# Mutating a nanobody against a bacterial NifU family protein

An aspartate flanked closely by two cysteines marks this site on the target, a bacterial NifU family protein. Around it lie greasy loop residues and helices that mix hydrophobic and polar side chains. All structures here are generated by a model, and the effects on binding are predicted from those interfaces, not measured.

Target sequence: MSASPTVLRAIDRALDRIREGLAPDGFELRVERVTDEGIVELVLQALPDACLDCLVPDQLLDAMLRQAIAPVYPALREVRLEKRLPEEGR

Starting nanobody: QVQLVESGGGLVQPGGSLRLSCAASGFTFSKHAMTWVRQAPGKGPEWIAVIMSSFSFNRTDSTKGRFTISRDNAKNTLYLQMTSLKPEDTALYYCAKHDYRTDNFDYRGPGTQVTVSS

Residues are numbered sequentially along each chain, not by an antibody scheme. The aspartate is target Asp53, which initially hydrogen-bonds with the nanobody's first and third binding loops, CDR1 (His32, Ala33) and CDR3 (His98, Tyr100). CDR2 lays Met52, Phe55 and Phe57 against the target's helices. Each variant is made from and compared with the baseline, the best design so far.

## Ser53 to Phe and Tyr100 to Phe

Changing Ser53 to Phe in CDR2 and Tyr100 to Phe in CDR3 gives a large predicted loss. Phe100 keeps tyrosine's contacts with target Leu52, Asp53 and Leu85, whereas Phe53 gives up serine's hydrogen bond to target Asp25. That makes position 53 the likelier cause, although the paired mutations cannot be separated.

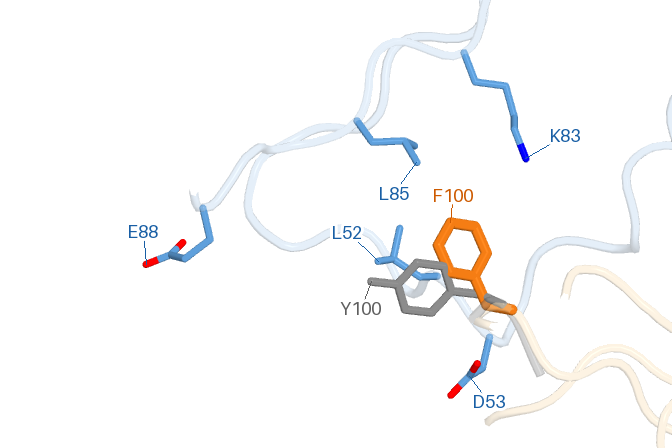
Tyr100 to Phe, with the old side chain gray, the new one orange, and target Leu52, Asp53, Lys83, Leu85 and Glu88 blue. Each close-up shows one of several predicted models, with close polar atoms joined by dashes; the description keeps to bonds found in a majority of the models.

## Phe55 to Val

Phe55 to Val, in CDR2, is computed to be unfavorable. The ring rests against target Arg17, Ile18, Gly21 and Met64, while valine reaches only Arg17 and Gly21. A glycine leaves room on a helix surface, which a flat ring probably covers better than a short, branched side chain.

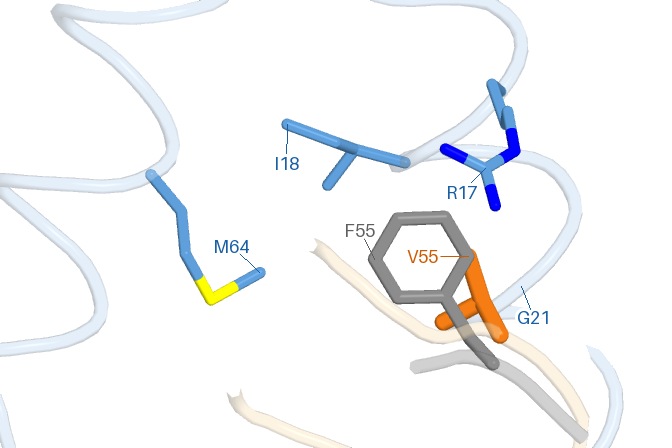
Phe55 to Val beside target Arg17, Ile18, Gly21 and Met64.

## Asn104 to Asp

Asn104 to Asp, in CDR3, leaves the prediction essentially unchanged. Either side chain only grazes target Pro57, so the added charge apparently has little to interact with. The starting design remains the baseline.

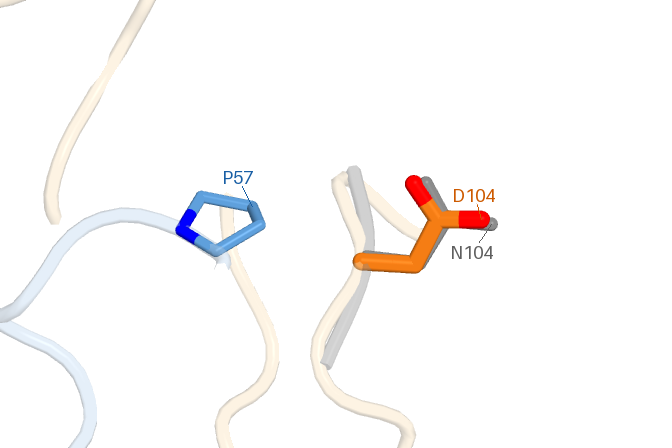
Asn104 to Asp near target Pro57.

## Ser56 to Pro

A predicted gain comes from Ser56 to Pro in CDR2. Neither residue makes lasting contact with the target, but binder Met52 now also meets target Asp25 and Cys54. Proline restricts the backbone and may hold the loop in a useful shape. Pro56 joins the baseline.

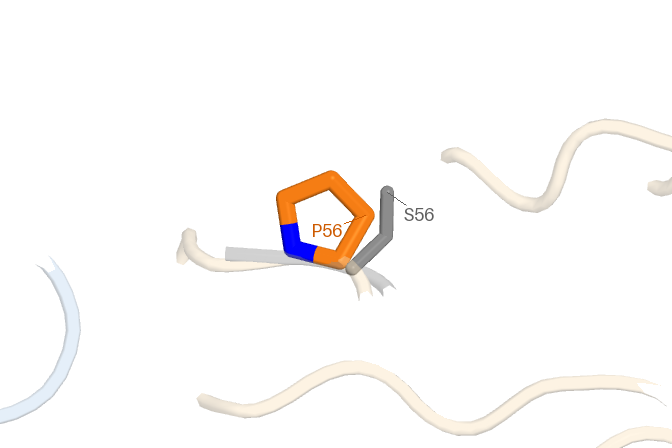
Ser56 to Pro, with no target residue near enough to draw.

## Lys31 to Leu and Ser53 to Gly

Together, Lys31 to Leu in CDR1 and Ser53 to Gly in CDR2 are expected to hurt greatly. Leucine lies against target Cys51 as lysine does. Glycine loses serine's side-chain and backbone hydrogen bonds to target Asp25 and may loosen the loop. Suspicion again falls on position 53, without this variant isolating it.

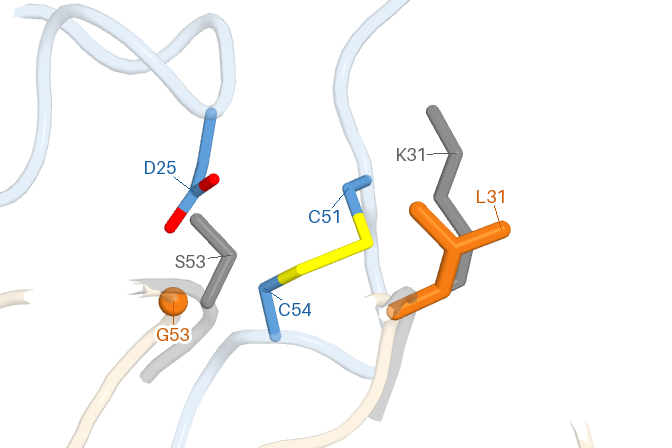
Lys31 to Leu and Ser53 to Gly with target Asp25, Cys51 and Cys54.

## Ala33 to Val and Phe55 to Met

The pairing of Ala33 to Val in CDR1 with Phe55 to Met is computed to be strongly unfavorable. Valine still touches target Cys54 and Val56, but the hydrogen bonds from binder positions 32 and 33 to target Asp53 disappear, perhaps through crowding. Methionine, meanwhile, misses target Ile18 and Met64. Either mutation could be responsible.

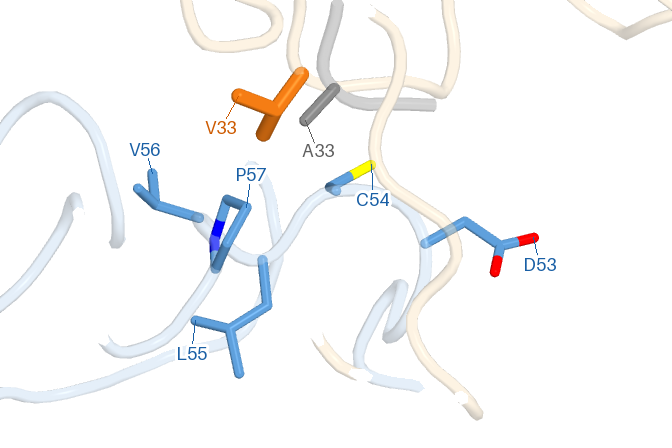
Ala33 to Val alongside the target stretch from Asp53 to Pro57.

## Phe57 to Trp

Phe57 to Trp, in CDR2, is predicted to be about neutral. The larger ring retains target Met64 and Gln67 and extends to Ile18. This extra reach brings no clear benefit here, and the baseline keeps phenylalanine.

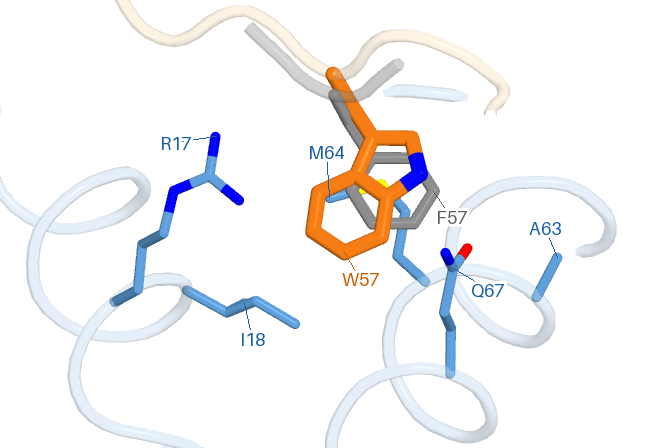
Phe57 to Trp among target Arg17, Ile18, Ala63, Met64 and Gln67.

## Phe57 to Asn and Asn104 to Leu

A large predicted loss follows Phe57 to Asn combined with Asn104 to Leu. Asn57 touches target Met64 and hydrogen-bonds to Gln67, while position 104 still just brushes target Pro57. Binder Met52 also shifts away from target Asp25, Cys54 and Leu55. The new polar bond plausibly cannot replace an aromatic surface, though the leucine may contribute too.

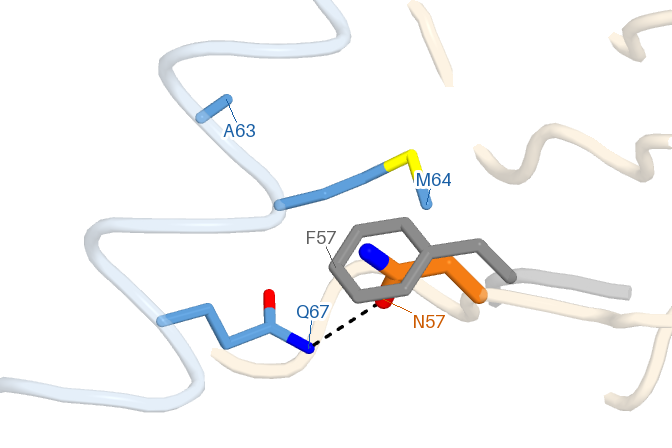
Phe57 to Asn beside target Ala63, Met64 and Gln67.

## Met52 to Leu

Met52 to Leu, in CDR2, is expected to hurt. Methionine fits among target Leu22, Asp25, Cys54 and Leu55, of which leucine retains only Leu22. Both side chains are hydrophobic, so the difference probably lies in methionine's longer, flexible, unbranched shape.

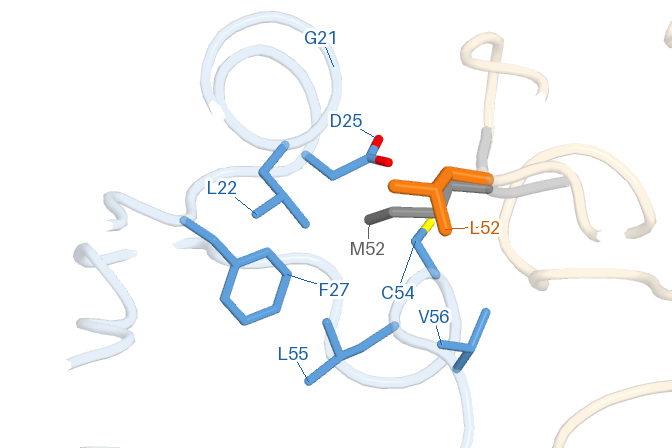
Met52 to Leu with target residues including Leu22, Asp25, Cys54 and Leu55.

## Arg59 to Ile

The prediction hardly moves with Arg59 to Ile in CDR2. Arginine has no consistent partner, and isoleucine finds target Leu60. Elsewhere, target Gln67 trades a hydrogen bond with binder Thr60 for one with binder Lys64. These changes may roughly cancel, and the mutation is not kept.

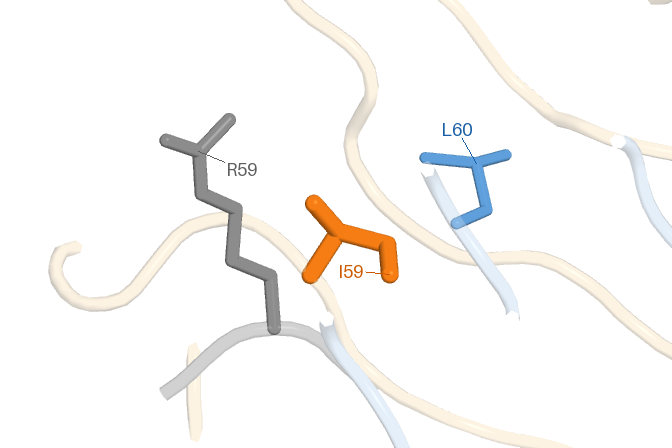
Arg59 to Ile next to target Leu60.

## Arg101 to Tyr

Arg101 to Tyr, in CDR3, brings neither a predicted gain nor a loss. A glancing contact with target Gly89 gives way to one with target Leu52, suggesting a peripheral position. Binder His32 loses its hydrogen bond to target Asp53 at no evident net cost. The baseline stands.

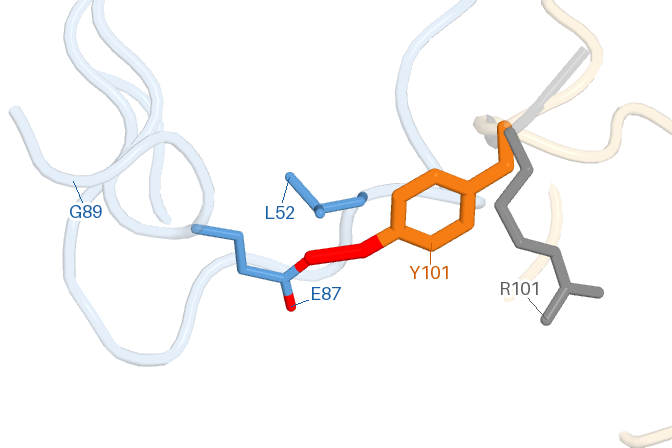
Arg101 to Tyr near target Leu52, Glu87 and Gly89.

## Ser53 to Val

Ser53 to Val alone is computed to be highly unfavorable. Valine sits against target Asp25 and Cys54, but serine's hydrogen bonds to Asp25 are gone, and neighboring binder Met52 loses contact with both residues. Phenylalanine, glycine and valine all lack a hydroxyl, which supports the inference that this target carboxylate needs a small hydrogen-bond donor opposite it.

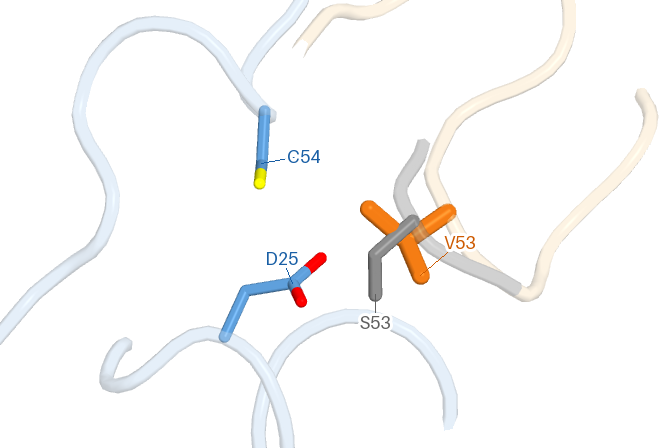
Ser53 to Val facing target Asp25 and Cys54.

## His98 to Leu

His98 to Leu, in CDR3, is expected to help. Histidine hydrogen-bonds to the backbone of target Asp53 and Leu55, whereas leucine settles against target Pro57 and Leu60. Binder His32 and Tyr100 also lose hydrogen bonds to target Asp53, but binder Asp99 no longer sits close to that like charge.

Better hydrophobic fit and reduced repulsion may outweigh the lost bonds, since polar groups must shed water to pair at an interface. Leu98 is carried forward with Pro56.

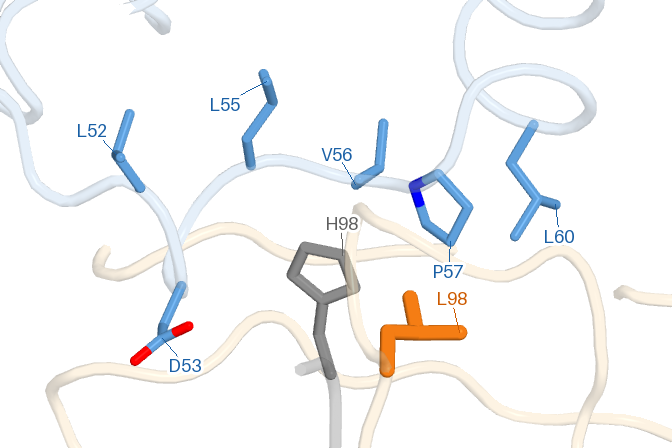
His98 to Leu with target residues including Asp53, Leu55, Pro57 and Leu60.

## Phe55 to Tyr

Phe55 to Tyr produces a large predicted loss. Tyrosine keeps target Arg17, Ile18 and Gly21 and adds Met64, although binder Ala33, Val50 and Met52 lose some packing. The contacts do not readily explain so large an effect. Possibly the added hydroxyl is poorly accommodated and displaces the binder.

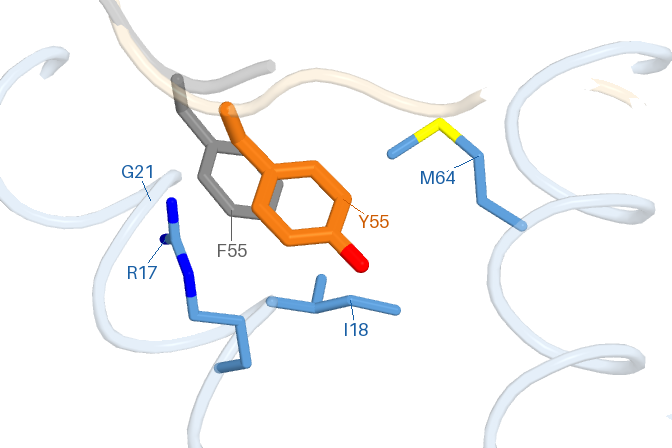
Phe55 to Tyr against target Arg17, Ile18, Gly21 and Met64.

## Phe57 to Glu

Phe57 to Glu is expected to hurt badly. The ring's contacts with target Ile18, Met64 and Gln67 vanish, and glutamate finds no stable replacement. The backbone bond between binder Ala33 and target Asp53 is lost as well. As the asparagine variant suggests, this largely greasy patch seems ill suited to polar replacements for the ring.

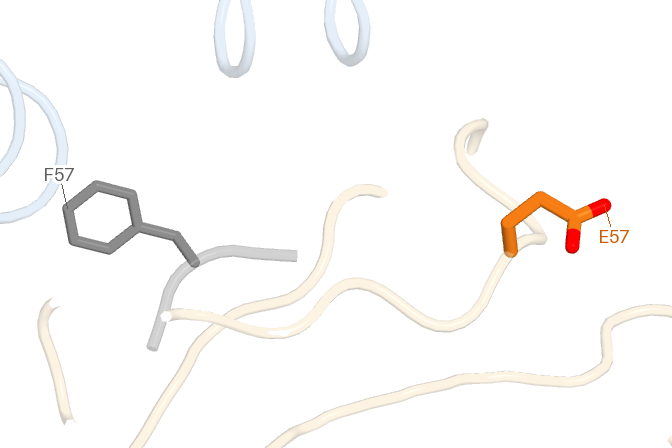
Phe57 to Glu, with the old binder overlaid on the new pose and no target residue near enough to draw.

## Phe57 to Trp and Arg59 to Ile

Combining Phe57 to Trp with Arg59 to Ile is computed to be favorable. Tryptophan keeps target Ile18 and Met64, adds Arg17 and Ala68, and hydrogen-bonds to Gln67. Where Arg59 only skims that glutamine, Ile59 bonds to it through its backbone. Tryptophan's broad ring and NH group may suit a hydrophobic patch with a polar edge.

Each mutation alone is neutral on the earlier baseline with His98, so the gain may reflect cooperation between them, the presence of Leu98, or both. The pair enters the baseline.

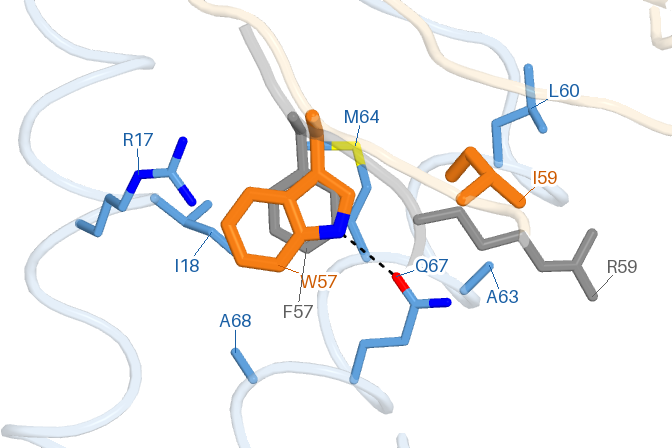
Phe57 to Trp and Arg59 to Ile with target residues including Arg17, Ile18, Met64, Gln67 and Ala68.

## Met52 to Ile

With Met52 to Ile comes a predicted loss. Isoleucine keeps target Leu22 and Cys54 but exchanges Asp25, Phe27 and Leu55 for Val56 and Met64. Binder Ala33 loses its packing and its backbone bond to target Asp53. Like leucine, this branched residue appears to fit less well than methionine.

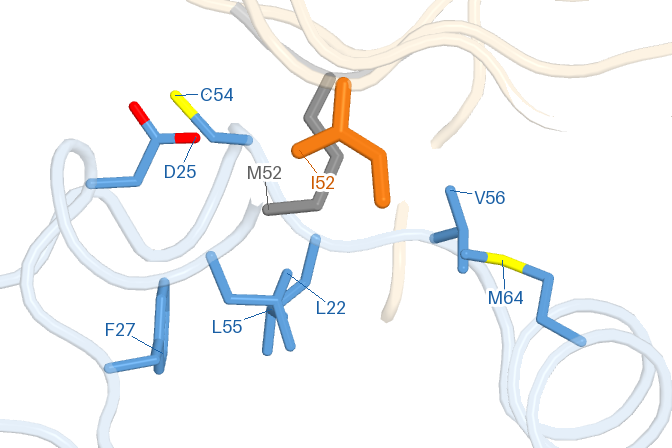
Met52 to Ile among target Leu22, Asp25, Phe27, Cys54, Leu55, Val56 and Met64.

## Thr102 to Asp

Thr102 to Asp, in CDR3, makes no appreciable computed difference. Both residues lie at the fringe of target Pro57, where a charge seems tolerated but unrewarded. Threonine stays.

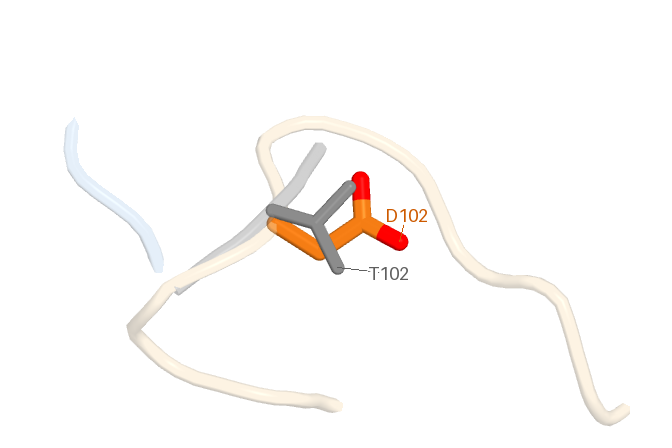
Thr102 to Asp, with no target residue close enough to show.

## The resulting design

The best design overall carries Ser56 to Pro, Phe57 to Trp, Arg59 to Ile and His98 to Leu. It shows a large predicted gain over the start, and its interface is modelled with confidence.

Final nanobody: QVQLVESGGGLVQPGGSLRLSCAASGFTFSKHAMTWVRQAPGKGPEWIAVIMSSFPWNITDSTKGRFTISRDNAKNTLYLQMTSLKPEDTALYYCAKLDYRTDNFDYRGPGTQVTVSS

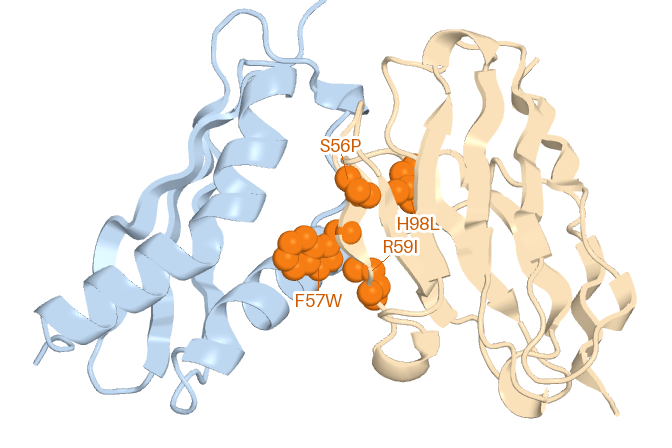
The final complex, with the target pale blue, the binder pale orange and the side chains that differ from the start as orange spheres.

## What this target wants from a binder

The predictions favor a closely fitted CDR2. That means flexible Met52 reaching between target Leu22, Phe27 and Cys54, and Ser53 hydrogen-bonding to target Asp25. It also means Phe55 covering target Gly21 and an aromatic residue at 57 against target Ile18 and Met64, best as tryptophan accompanied by Ile59. Pro56 appears to support this loop indirectly.

Elsewhere, they favor hydrophobic Leu98 against target Pro57 and Leu60. The best design also retains small Ala33, whose backbone pairs with target Asp53, along with Trp47 and Val50 on target Leu60 and Tyr100 on target Leu52 and Leu85. Binder positions 101, 102 and 104 respond little to the single mutations tried.

The predictions argue against branching at binder position 52, removing the hydroxyl at 53, shrinking or hydroxylating the ring at 55, and placing a small polar or acidic residue at 57. On this surface, shape and chemical fit appear to be better guides than added contacts alone.